# Side-chain swaps in an antibody Fv against AcuB

The starting design is a 226-residue antibody Fv directed at the acetoin utilization protein AcuB from Pseudomonadota. How it sits is uncertain, since modelling gives it no dependable placement on the target. All structures and binding effects here come from computation, not from measurement.

Target sequence, which may be one domain of the protein: MMTVETIMSKSLVIVDVYDSLRKVKRIFDSSGFHHLLVVESGRLFGVISDRDLLKALSPTVGTVSETASDETTLNKRAHLIMTRNPVTLGPGARIYDAIEIFNSHDISCIPVVDDEHKPVGIISWRDILKSL

Starting design: VH: QVQLVQSGAEVKKPGASVKVSCKAFGYNFKLYAIHWVRQAPGQGLEWVGWINPYSGKTNYAQKFQGRVTMTRDTSISTAYMELSRLRSDDTAVYYCARFQPEHFSLDIWGQGTMVTVSS VL: DIQMTQSPSSVSASVGDRVTIACRASESVDNELNWYQQRPGKAPQLLIYAASNLESGVPSRFSGSGSGTDFTLTINSLQPEDFATYYCQQTANYPKTFGGGTKLEIK

In silico complex, binder last:
């Protein structure tokens, strides 16, 4: 039986609830990650997607037209834009369980957490499709 | 095992170009930026720039703007750095390194490529 | 550009000694400061990230401290394999500048 643990991405990017949107933007700008996990004291609290960040930023951020208001936005904290209390799975969950969640929820990834609610992986449709 | 393997040493004349390759093994190449850092003989480390392998986006140090081009081929997990209009002070070992975005650090380094520019 | 100044440029010490290496940034980099070790003829290796966090596999005799503009790398109970050059690097702003290096020589 193939479990979530066997197909999940273990390459995670984790930020603290109080990290700035500037840090979040730097991560997305310089990597191929589309989601990052938001924790407090190692426990999962939320998820931020690159799309979530784009919605939170004005079109002028990172351009020559960037304003002082853009600086204030980039200093805002990660928890202000994150998806709170995301749907999660344990590492021993079945792949079928992940498929059911994707089919029943409008989400792009499922964090995988251990018994202490600490992130150990992340699953996307792409991970499921690669396992077929 | 995670590693970066670079192309071999090169000797070039002033005015020529050089293209150094950096092949990734043991990890998902598209997730992590590749930084390029050079070291002239007996000198310290100098940051050249980075490429995002997923998007192809780049960021170059101003000193190299207009002379450096960073590219990648994701089908073979390989990044490239090309430096044009070479001069003798471009003689250096050129390193590629993987950028770990969670820690904002260069956690895996290639072995380096010696580029010698001499008349 | 943020200038990174390391001191001393070189230091000689004996096995078992405690060595401290300083790195100063020309403007605040908060905690965005990394330390690398480069043994002769080898590529650099990450030791410390975010000023004070040890990279996996790095011996506990290495430690980093500081924030803002002033940072230190400390090696407790120096070992023969610690003969190397040490570089700091700031990642707060572009370009991601390195310090000039500190060469550690074992007596």
């Amino acid at each position: 039986m193939m479990t979530v643990e066997t197909i999940m991405s273990k390459s995670l990017v984790i930020v603290d609830v109080y990290d700035s949107l500037r840090k979040v933007k730097r991560i997305f700008d310089s990597s191929g990650f589309h989601h990052l996990l938001v924790v407090e004291s190692g426990r999962l609290f939320g998820v931020i997607s690159d799309r979530d960040l784009l919605k939170a930023l004005s079109p002028t951020v990172g351009t020559v037209s960037e304003t002082a208001s853009d600086e204030t936005t980039l200093n805002k904290r990660a928890h202000l834009i994150m998806t709170r209390n995301p749907v999660t799975l344990g590492p021993g969950a079945r792949i079928y369980d992940a498929i059911e969640i994707f089919n029943s929820h409008d989400i792009s990834c499922i964090p995988v957490v251990d018994d202490e609610h600490k992130p150990v992986g992340i699953i996307s449709w792409r991970d499921i499709l690669k396992s077929l | 095992q995670v590693q970066l393997v670079q192309s071999g040493a090169e000797v070039k004349k002033p005015g020529a170009s050089v293209k150094v390759s950096c092949k990734a093994f043991g990890y998902n190449f598209k997730l992590y930026a590749i930084h390029w850092v050079r070291q002239a003989p007996g000198q310290g480390l100098e940051w050249v720039g980075w490429i995002n392998p997923y998007s192809g986006k780049t960021n170059y140090a101003q000193k190299f703007q207009g002379r450096v081009t960073m590219t990648r081929d994701t089908s073979i997990s390989t990044a490239y750095m090309e430096l044009s209009r070479l001069r003798s002070d471009d003689t250096a070992v050129y390193y590629c390194a993987r950028f770990q975005p969670e820690h904002f650090s260069l956690d895996i380094w290639g072995q380096g490529t010696m580029v010698t520019v001499s008349s | 550009d943020i200038q990174m100044t390391q001191s001393p440029s070189s230091v000689s010490a004996s096995v078992g000694d405690r060595v401290t290496i300083a790195c100063r940034a020309s403007e605040s980099v908060d905690n965005e400061l990394n330390w690398y070790q480069q043994r002769p003829g080898k590529a650099p290796q990450l030791l410390i990230y975010a000023a004070s966090n040890l990279e996996s596999g790095v011996p506990s005799r290495f430690s980093g401290s500081g924030s803002g503009t002033d940072f230190t790398l400390t090696i407790n109970s120096l070992q023969p394999e610690d003969f190397a050059t040490y570089y700091c690097q700031q990642t707060a702003n572009y370009p991601k500048t390195f310090g000039g290096g500190t060469k550690l020589e074992i007596k």

Binder residues carry H: for the heavy chain or L: for the light chain, and unprefixed residues belong to the target. Numbering runs sequentially along each chain and follows no antibody scheme. Each mutant is made from, and compared with, the incumbent, meaning the best design so far.

1. H:p.Phe104His in the binder is expected to lower affinity for the target. The swap replaces a hydrophobic ring in CDR-H3 with a smaller, more polar one. A preference for nonpolar surface here is plausible, but neither design is placed reliably enough to identify a lost contact. The starting design remains the incumbent.

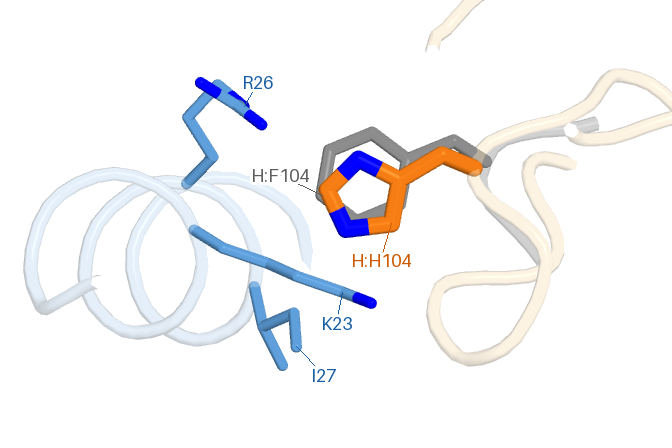
H:p.Phe104His is shown with the old side chain in gray, the new one in orange, and target Lys23, Arg26 and Ile27 in blue. In every panel, a dashed line is a polar contact in that particular model; the text counts only contacts that most of the models share.

2. The H:p.Leu31Glu and H:p.Ala33Asn substitutions together reduce predicted affinity. CDR-H1 trades a hydrophobic side chain for a charged one, and a methyl group for a larger amide. Both new groups are costly to bury without polar partners, but with the placement unresolved, neither can be blamed individually. The pair is dropped.

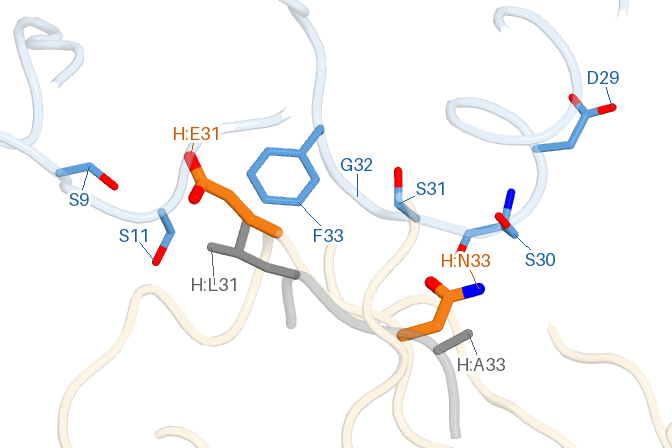
H:p.Leu31Glu and H:p.Ala33Asn appear with target Ser9, Ser11 and Asp29 through Phe33.

3. If H:p.Pro101Ala and L:p.Glu32Gly are made, binding is predicted to be poorer. Removing proline from CDR-H3 and putting glycine into CDR-L1 may loosen both loops, and the second swap also removes a charge. No trustworthy contacts are available to test these ideas, and the incumbent stands.

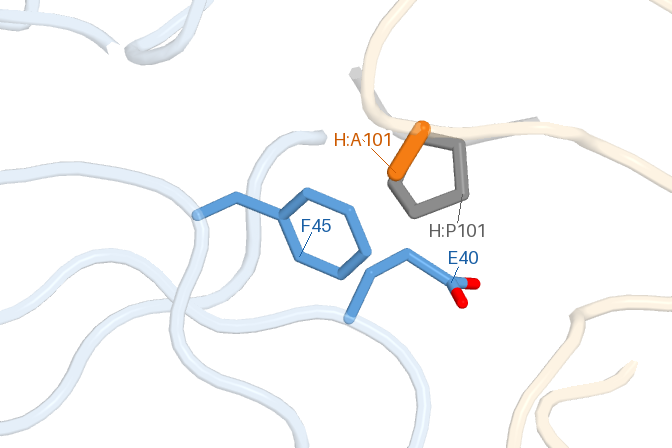
H:p.Pro101Ala is drawn with target Glu40 and Phe45, the old binder overlaid on the new pose.

4. H:p.Asn52Arg with L:p.Ala92Tyr is expected to lower affinity. Compact residues in CDR-H2 and CDR-L3 give way to a long cation and a broad aromatic ring. The bulk may be hard to accommodate, although the uncertain complex reveals no specific cause. Neither swap is kept.

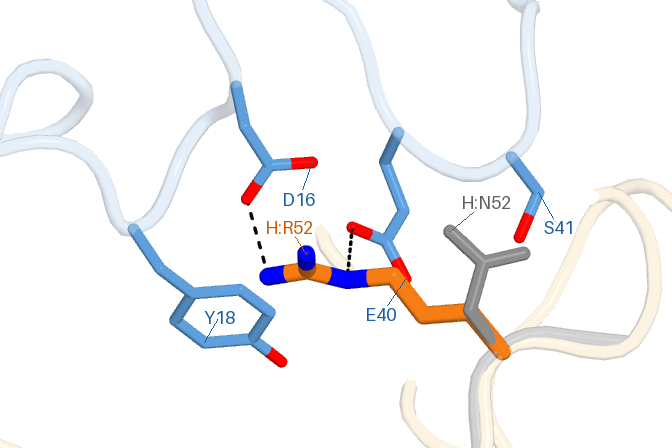
H:p.Asn52Arg is drawn with target Asp16, Tyr18, Glu40 and Ser41, the old binder overlaid on the new pose.

5. The H:p.Leu31Ser and H:p.Tyr32Met substitutions reduce computed affinity. These CDR-H1 neighbours lose a branched hydrophobic group and an aromatic ring, perhaps leaving less surface for packing. The binder's position is still unsettled, so this is only an inference from chemistry. The incumbent is unchanged.

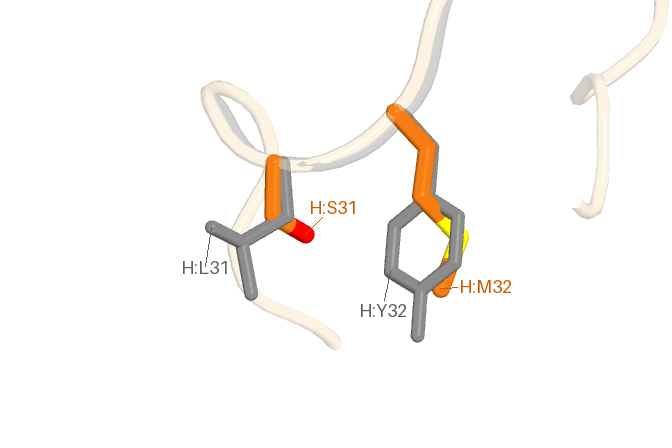
H:p.Leu31Ser and H:p.Tyr32Met are shown with the old binder overlaid on the new pose and no target residue near enough to draw.

6. If H:p.Tyr32Val and H:p.Tyr54Trp are made, modelled binding is poorer. One tyrosine, in CDR-H1, shrinks to a branched aliphatic residue, while the other, in CDR-H2, grows to an indole. Both lose their hydroxyl groups. Without a credible placement the cause stays open, and both swaps are discarded.

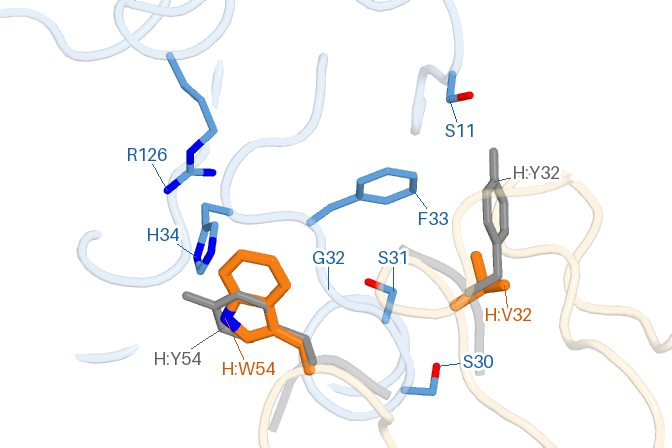
H:p.Tyr32Val and H:p.Tyr54Trp appear with target Ser11, Ser30 through His34, and Arg126.

7. H:p.Leu31Trp in the binder is expected to lower affinity. Contacts again cannot be assigned, but this single swap isolates the CDR-H1 position. Tryptophan is also hydrophobic, so its failure to match leucine suggests that size or shape matters here. Leucine stays.

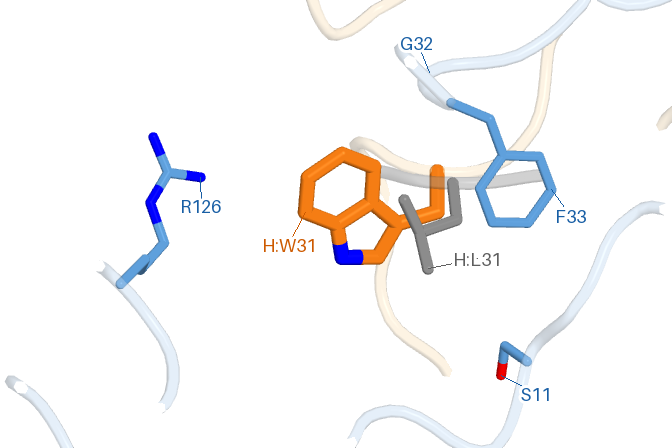
H:p.Leu31Trp is shown with target Ser11, Gly32, Phe33 and Arg126.

8. The H:p.Phe99Leu substitution greatly enhances predicted affinity. The Fv now takes a well-defined position on the target helix bearing Arg26 and Ser30 and on the loop that follows it. Yet H:Leu99, at the base of CDR-H3, only grazes Ser30, too little to explain so large a gain. The smaller side chain may instead relieve crowding and let the surrounding loops settle against the target. This mutant becomes the incumbent.

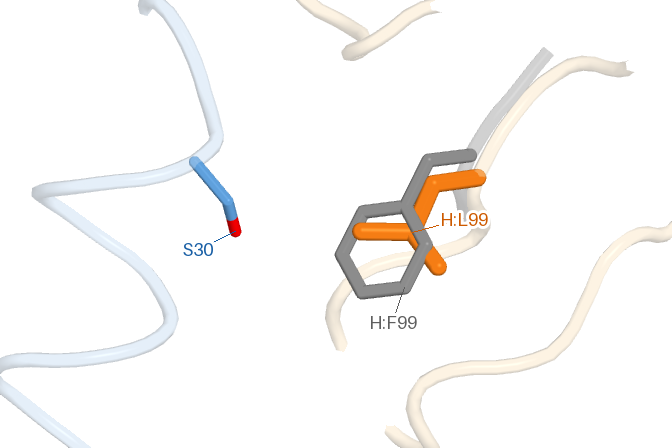
H:p.Phe99Leu is shown with target Ser30.

9. If H:p.Asn52His and H:p.Pro101Trp are made, binding is predicted to be far poorer. In the incumbent, H:Asn52 in CDR-H2 hydrogen-bonds to the backbone of Asp29 and Ser31 and rests against Ser31, while H:Pro101 in CDR-H3 nestles among Ile27, Ser31 and Phe33. The mutant loses its reliable placement. Histidine may miss the amide's bonding geometry, and tryptophan may overfill the proline's space, but their effects cannot be separated. Both are rejected.

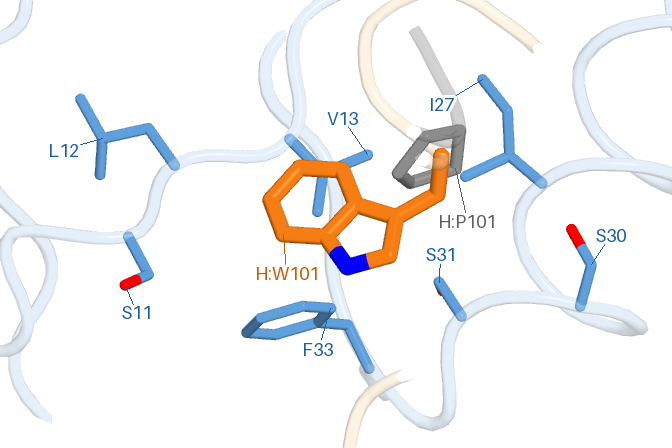
H:p.Pro101Trp appears with target residues including Val13, Ile27, Ser31 and Phe33.

10. H:p.Ala33Ser with H:p.Phe104Met is expected to lower affinity. In CDR-H1, H:Ala33 touches Ser30 and shares a backbone-to-backbone hydrogen bond with it; serine also touches Ser30 and bonds to its backbone. In CDR-H3, H:Phe104 lies against Arg26, while methionine reaches both Arg26 and Ile27. The L:Ala92 backbone also gains a hydrogen bond to Arg26. These contacts do not explain the loss, though a flat ring may suit arginine better than a flexible chain does. The incumbent holds.

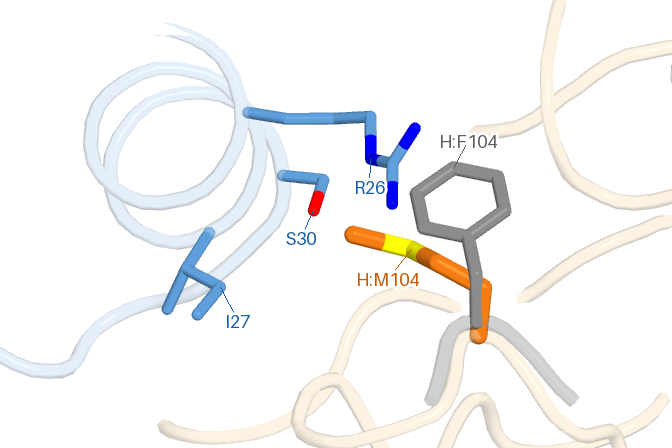
H:p.Phe104Met is shown with target Arg26, Ile27 and Ser30.

11. The H:p.Leu31Asn and H:p.Trp50His substitutions reduce modelled affinity. Asparagine preserves leucine's backbone hydrogen bond with Gly32 and its contact with Phe33, but stops packing against Gly32. In CDR-H2, H:Trp50 leans on Ser30, whereas the smaller histidine finds no lasting partner. H:Ala33 also loses its bond and packing with Ser30, and H:Pro101 parts from Ile27. The pair seems to loosen the fit along the helix and is not carried forward.

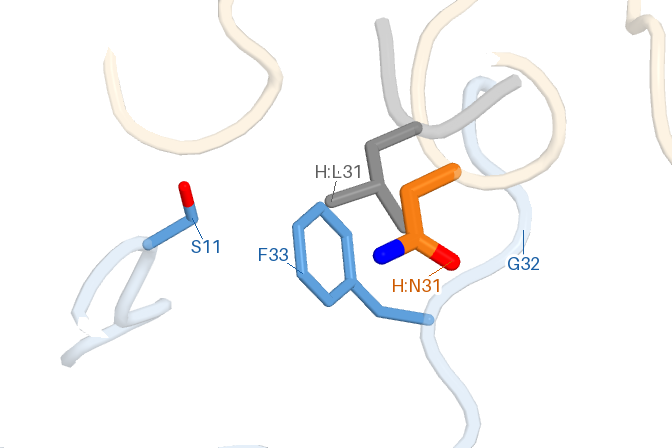
H:p.Leu31Asn is shown with target Ser11, Gly32 and Phe33.

12. If H:p.Tyr54Phe and H:p.Phe104Arg are made, binding is expected to be much poorer. H:Tyr54 in CDR-H2 covers Gly32 and His34 and hydrogen-bonds to His34, presumably through the hydroxyl that phenylalanine lacks. The CDR-H3 swap puts a positive charge where H:Phe104 meets the positive Arg26. Either change could contribute, and the mutant can no longer be positioned with confidence. Neither is retained.

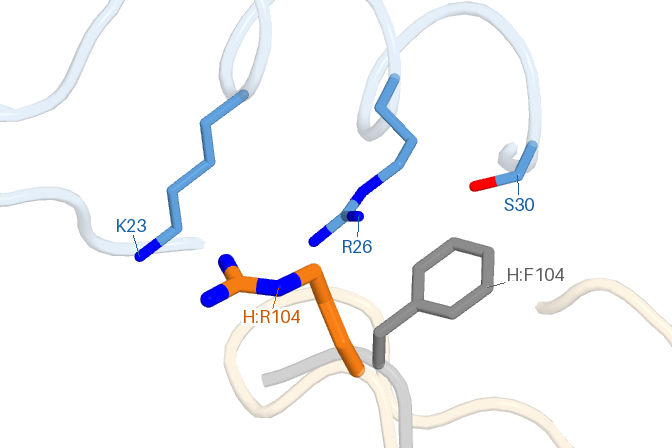
H:p.Phe104Arg is drawn with target Lys23, Arg26 and Ser30, the mutant overlaid on the earlier design's pose.

13. L:p.Thr91Ser in the binder is expected to leave affinity essentially intact. This CDR-L3 residue hydrogen-bonds to Arg26 through its backbone both before and after the swap, which probably explains why threonine's methyl group is dispensable. With no clear gain, the incumbent keeps threonine.

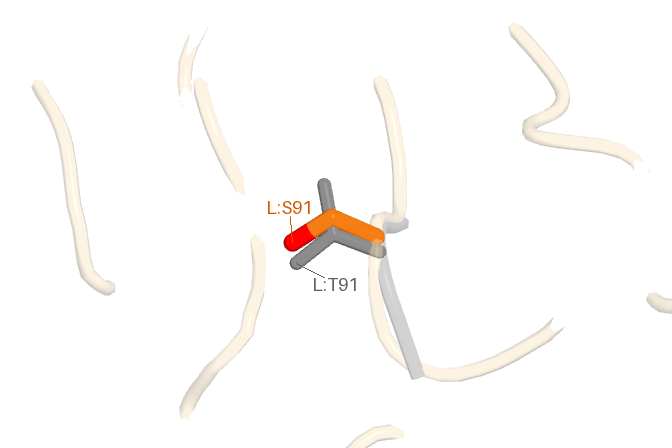
L:p.Thr91Ser is shown with no target residue near enough to draw.

14. The H:p.Ala33Ser substitution alone is roughly neutral with respect to predicted affinity. Serine hydrogen-bonds to the Ser30 backbone but gives up alanine's packing there, while the L:Ala92 backbone gains a bond to Arg26, so the changes may offset each other. This points to H:p.Phe104Met as the likely liability in mutant 10, at least alongside serine. The incumbent keeps alanine.

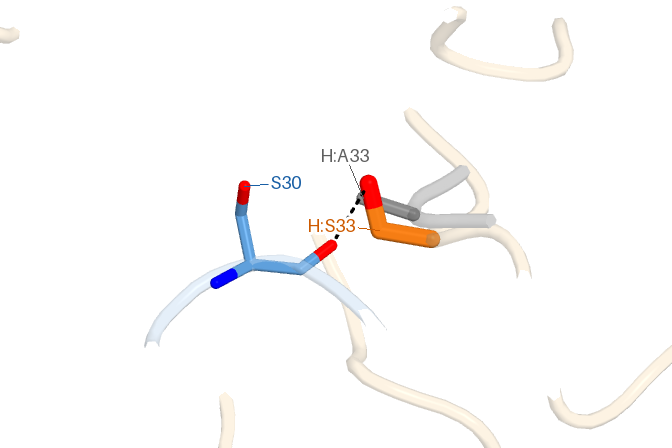
H:p.Ala33Ser is shown with target Ser30.

15. If H:p.Leu31Phe and H:p.Pro101Phe are made, computed binding is far poorer. H:Leu31 lies against Gly32 and Phe33, and H:Pro101 meets the same Phe33 along with Ile27 and Ser31. With both rings added, no dependable placement survives. Crowding around Phe33 would fit the tryptophan results in mutants 7 and 9, though H:Pro101 has not been changed alone. The pair is dropped.

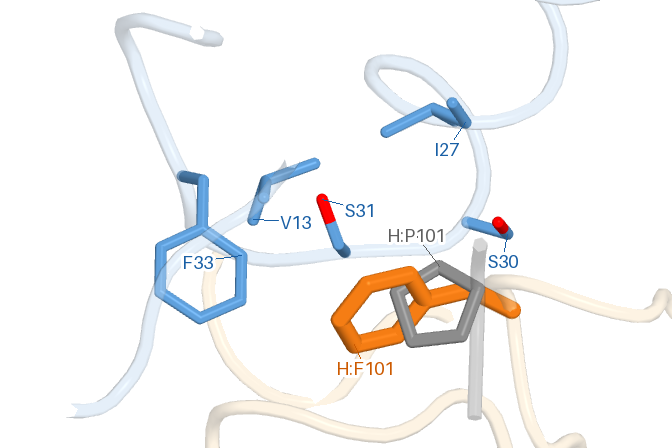
H:p.Pro101Phe appears with target Val13, Ile27, Ser30, Ser31 and Phe33.

16. L:p.Glu32Asp with L:p.Lys96Phe is expected to raise affinity. In CDR-L1, glutamate forms a salt bridge with Arg26 that the shorter aspartate does not sustain. In CDR-L3, lysine holds a positive charge near that same arginine, whereas neutral phenylalanine just brushes it. The heavy chain adjusts too: H:Asn52 gains packing with Ser30, H:Phe104 reaches Lys23, and H:Pro101 trades Ser31 for Val13. Relief of repulsion may outweigh the lost salt bridge, but neither swap is tested alone. Both enter the new incumbent.

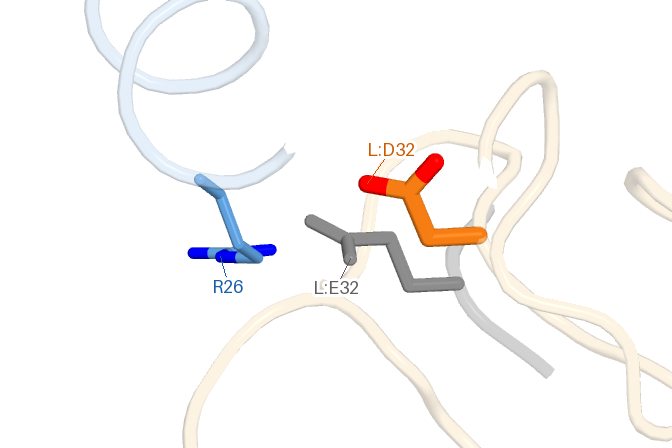
L:p.Glu32Asp is shown with target Arg26.

The best design overall is mutant 16, which carries H:p.Phe99Leu, L:p.Glu32Asp and L:p.Lys96Phe. It has a confidently modelled interface and is predicted to bind far better than the starting design.

Final design: VH: QVQLVQSGAEVKKPGASVKVSCKAFGYNFKLYAIHWVRQAPGQGLEWVGWINPYSGKTNYAQKFQGRVTMTRDTSISTAYMELSRLRSDDTAVYYCARLQPEHFSLDIWGQGTMVTVSS VL: DIQMTQSPSSVSASVGDRVTIACRASESVDNDLNWYQQRPGKAPQLLIYAASNLESGVPSRFSGSGSGTDFTLTINSLQPEDFATYYCQQTANYPFTFGGGTKLEIK

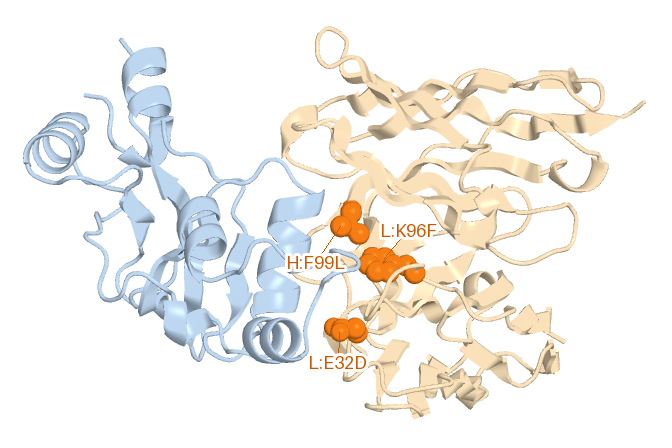
The whole final complex shows the target in pale blue, the binder in pale orange, and side chains that differ from the start as orange spheres.

Against this target, the predictions favor a close heavy-chain fit over the helix spanning Lys23 to Ser30 and the loop running to His34. On the loop, that means medium-sized, hydrophobic H:Leu31 and aromatic H:Tyr32 at Phe33, with H:Tyr54 across Gly32 and His34. At the helix end, small H:Ala33 and broad H:Trp50 meet Ser30, the H:Asn52 amide bonds to the target backbone, and H:Lys57 forms a salt bridge with Asp29. In CDR-H3, compact H:Pro101 sits among Val13, Ile27 and Phe33, H:Glu102 bonds to the Ile14 backbone, and the H:Phe104 ring spans Lys23, Arg26 and Ile27. Many of these preferences rest on paired swaps or contacts alone. The clearest is for leucine over phenylalanine at H:99, a position that hardly meets the target.

Around Arg26, the predictions favor neutral partners: backbone hydrogen bonds from L:Thr91 and L:Ala92, and packing from L:Tyr94. Serine appears tolerated at L:91 or H:33. The same predictions argue against positive charge near Arg26, against replacing H:Phe104 with a polar or flexible side chain, and against bulky aromatic residues at H:31, H:99 and probably H:101.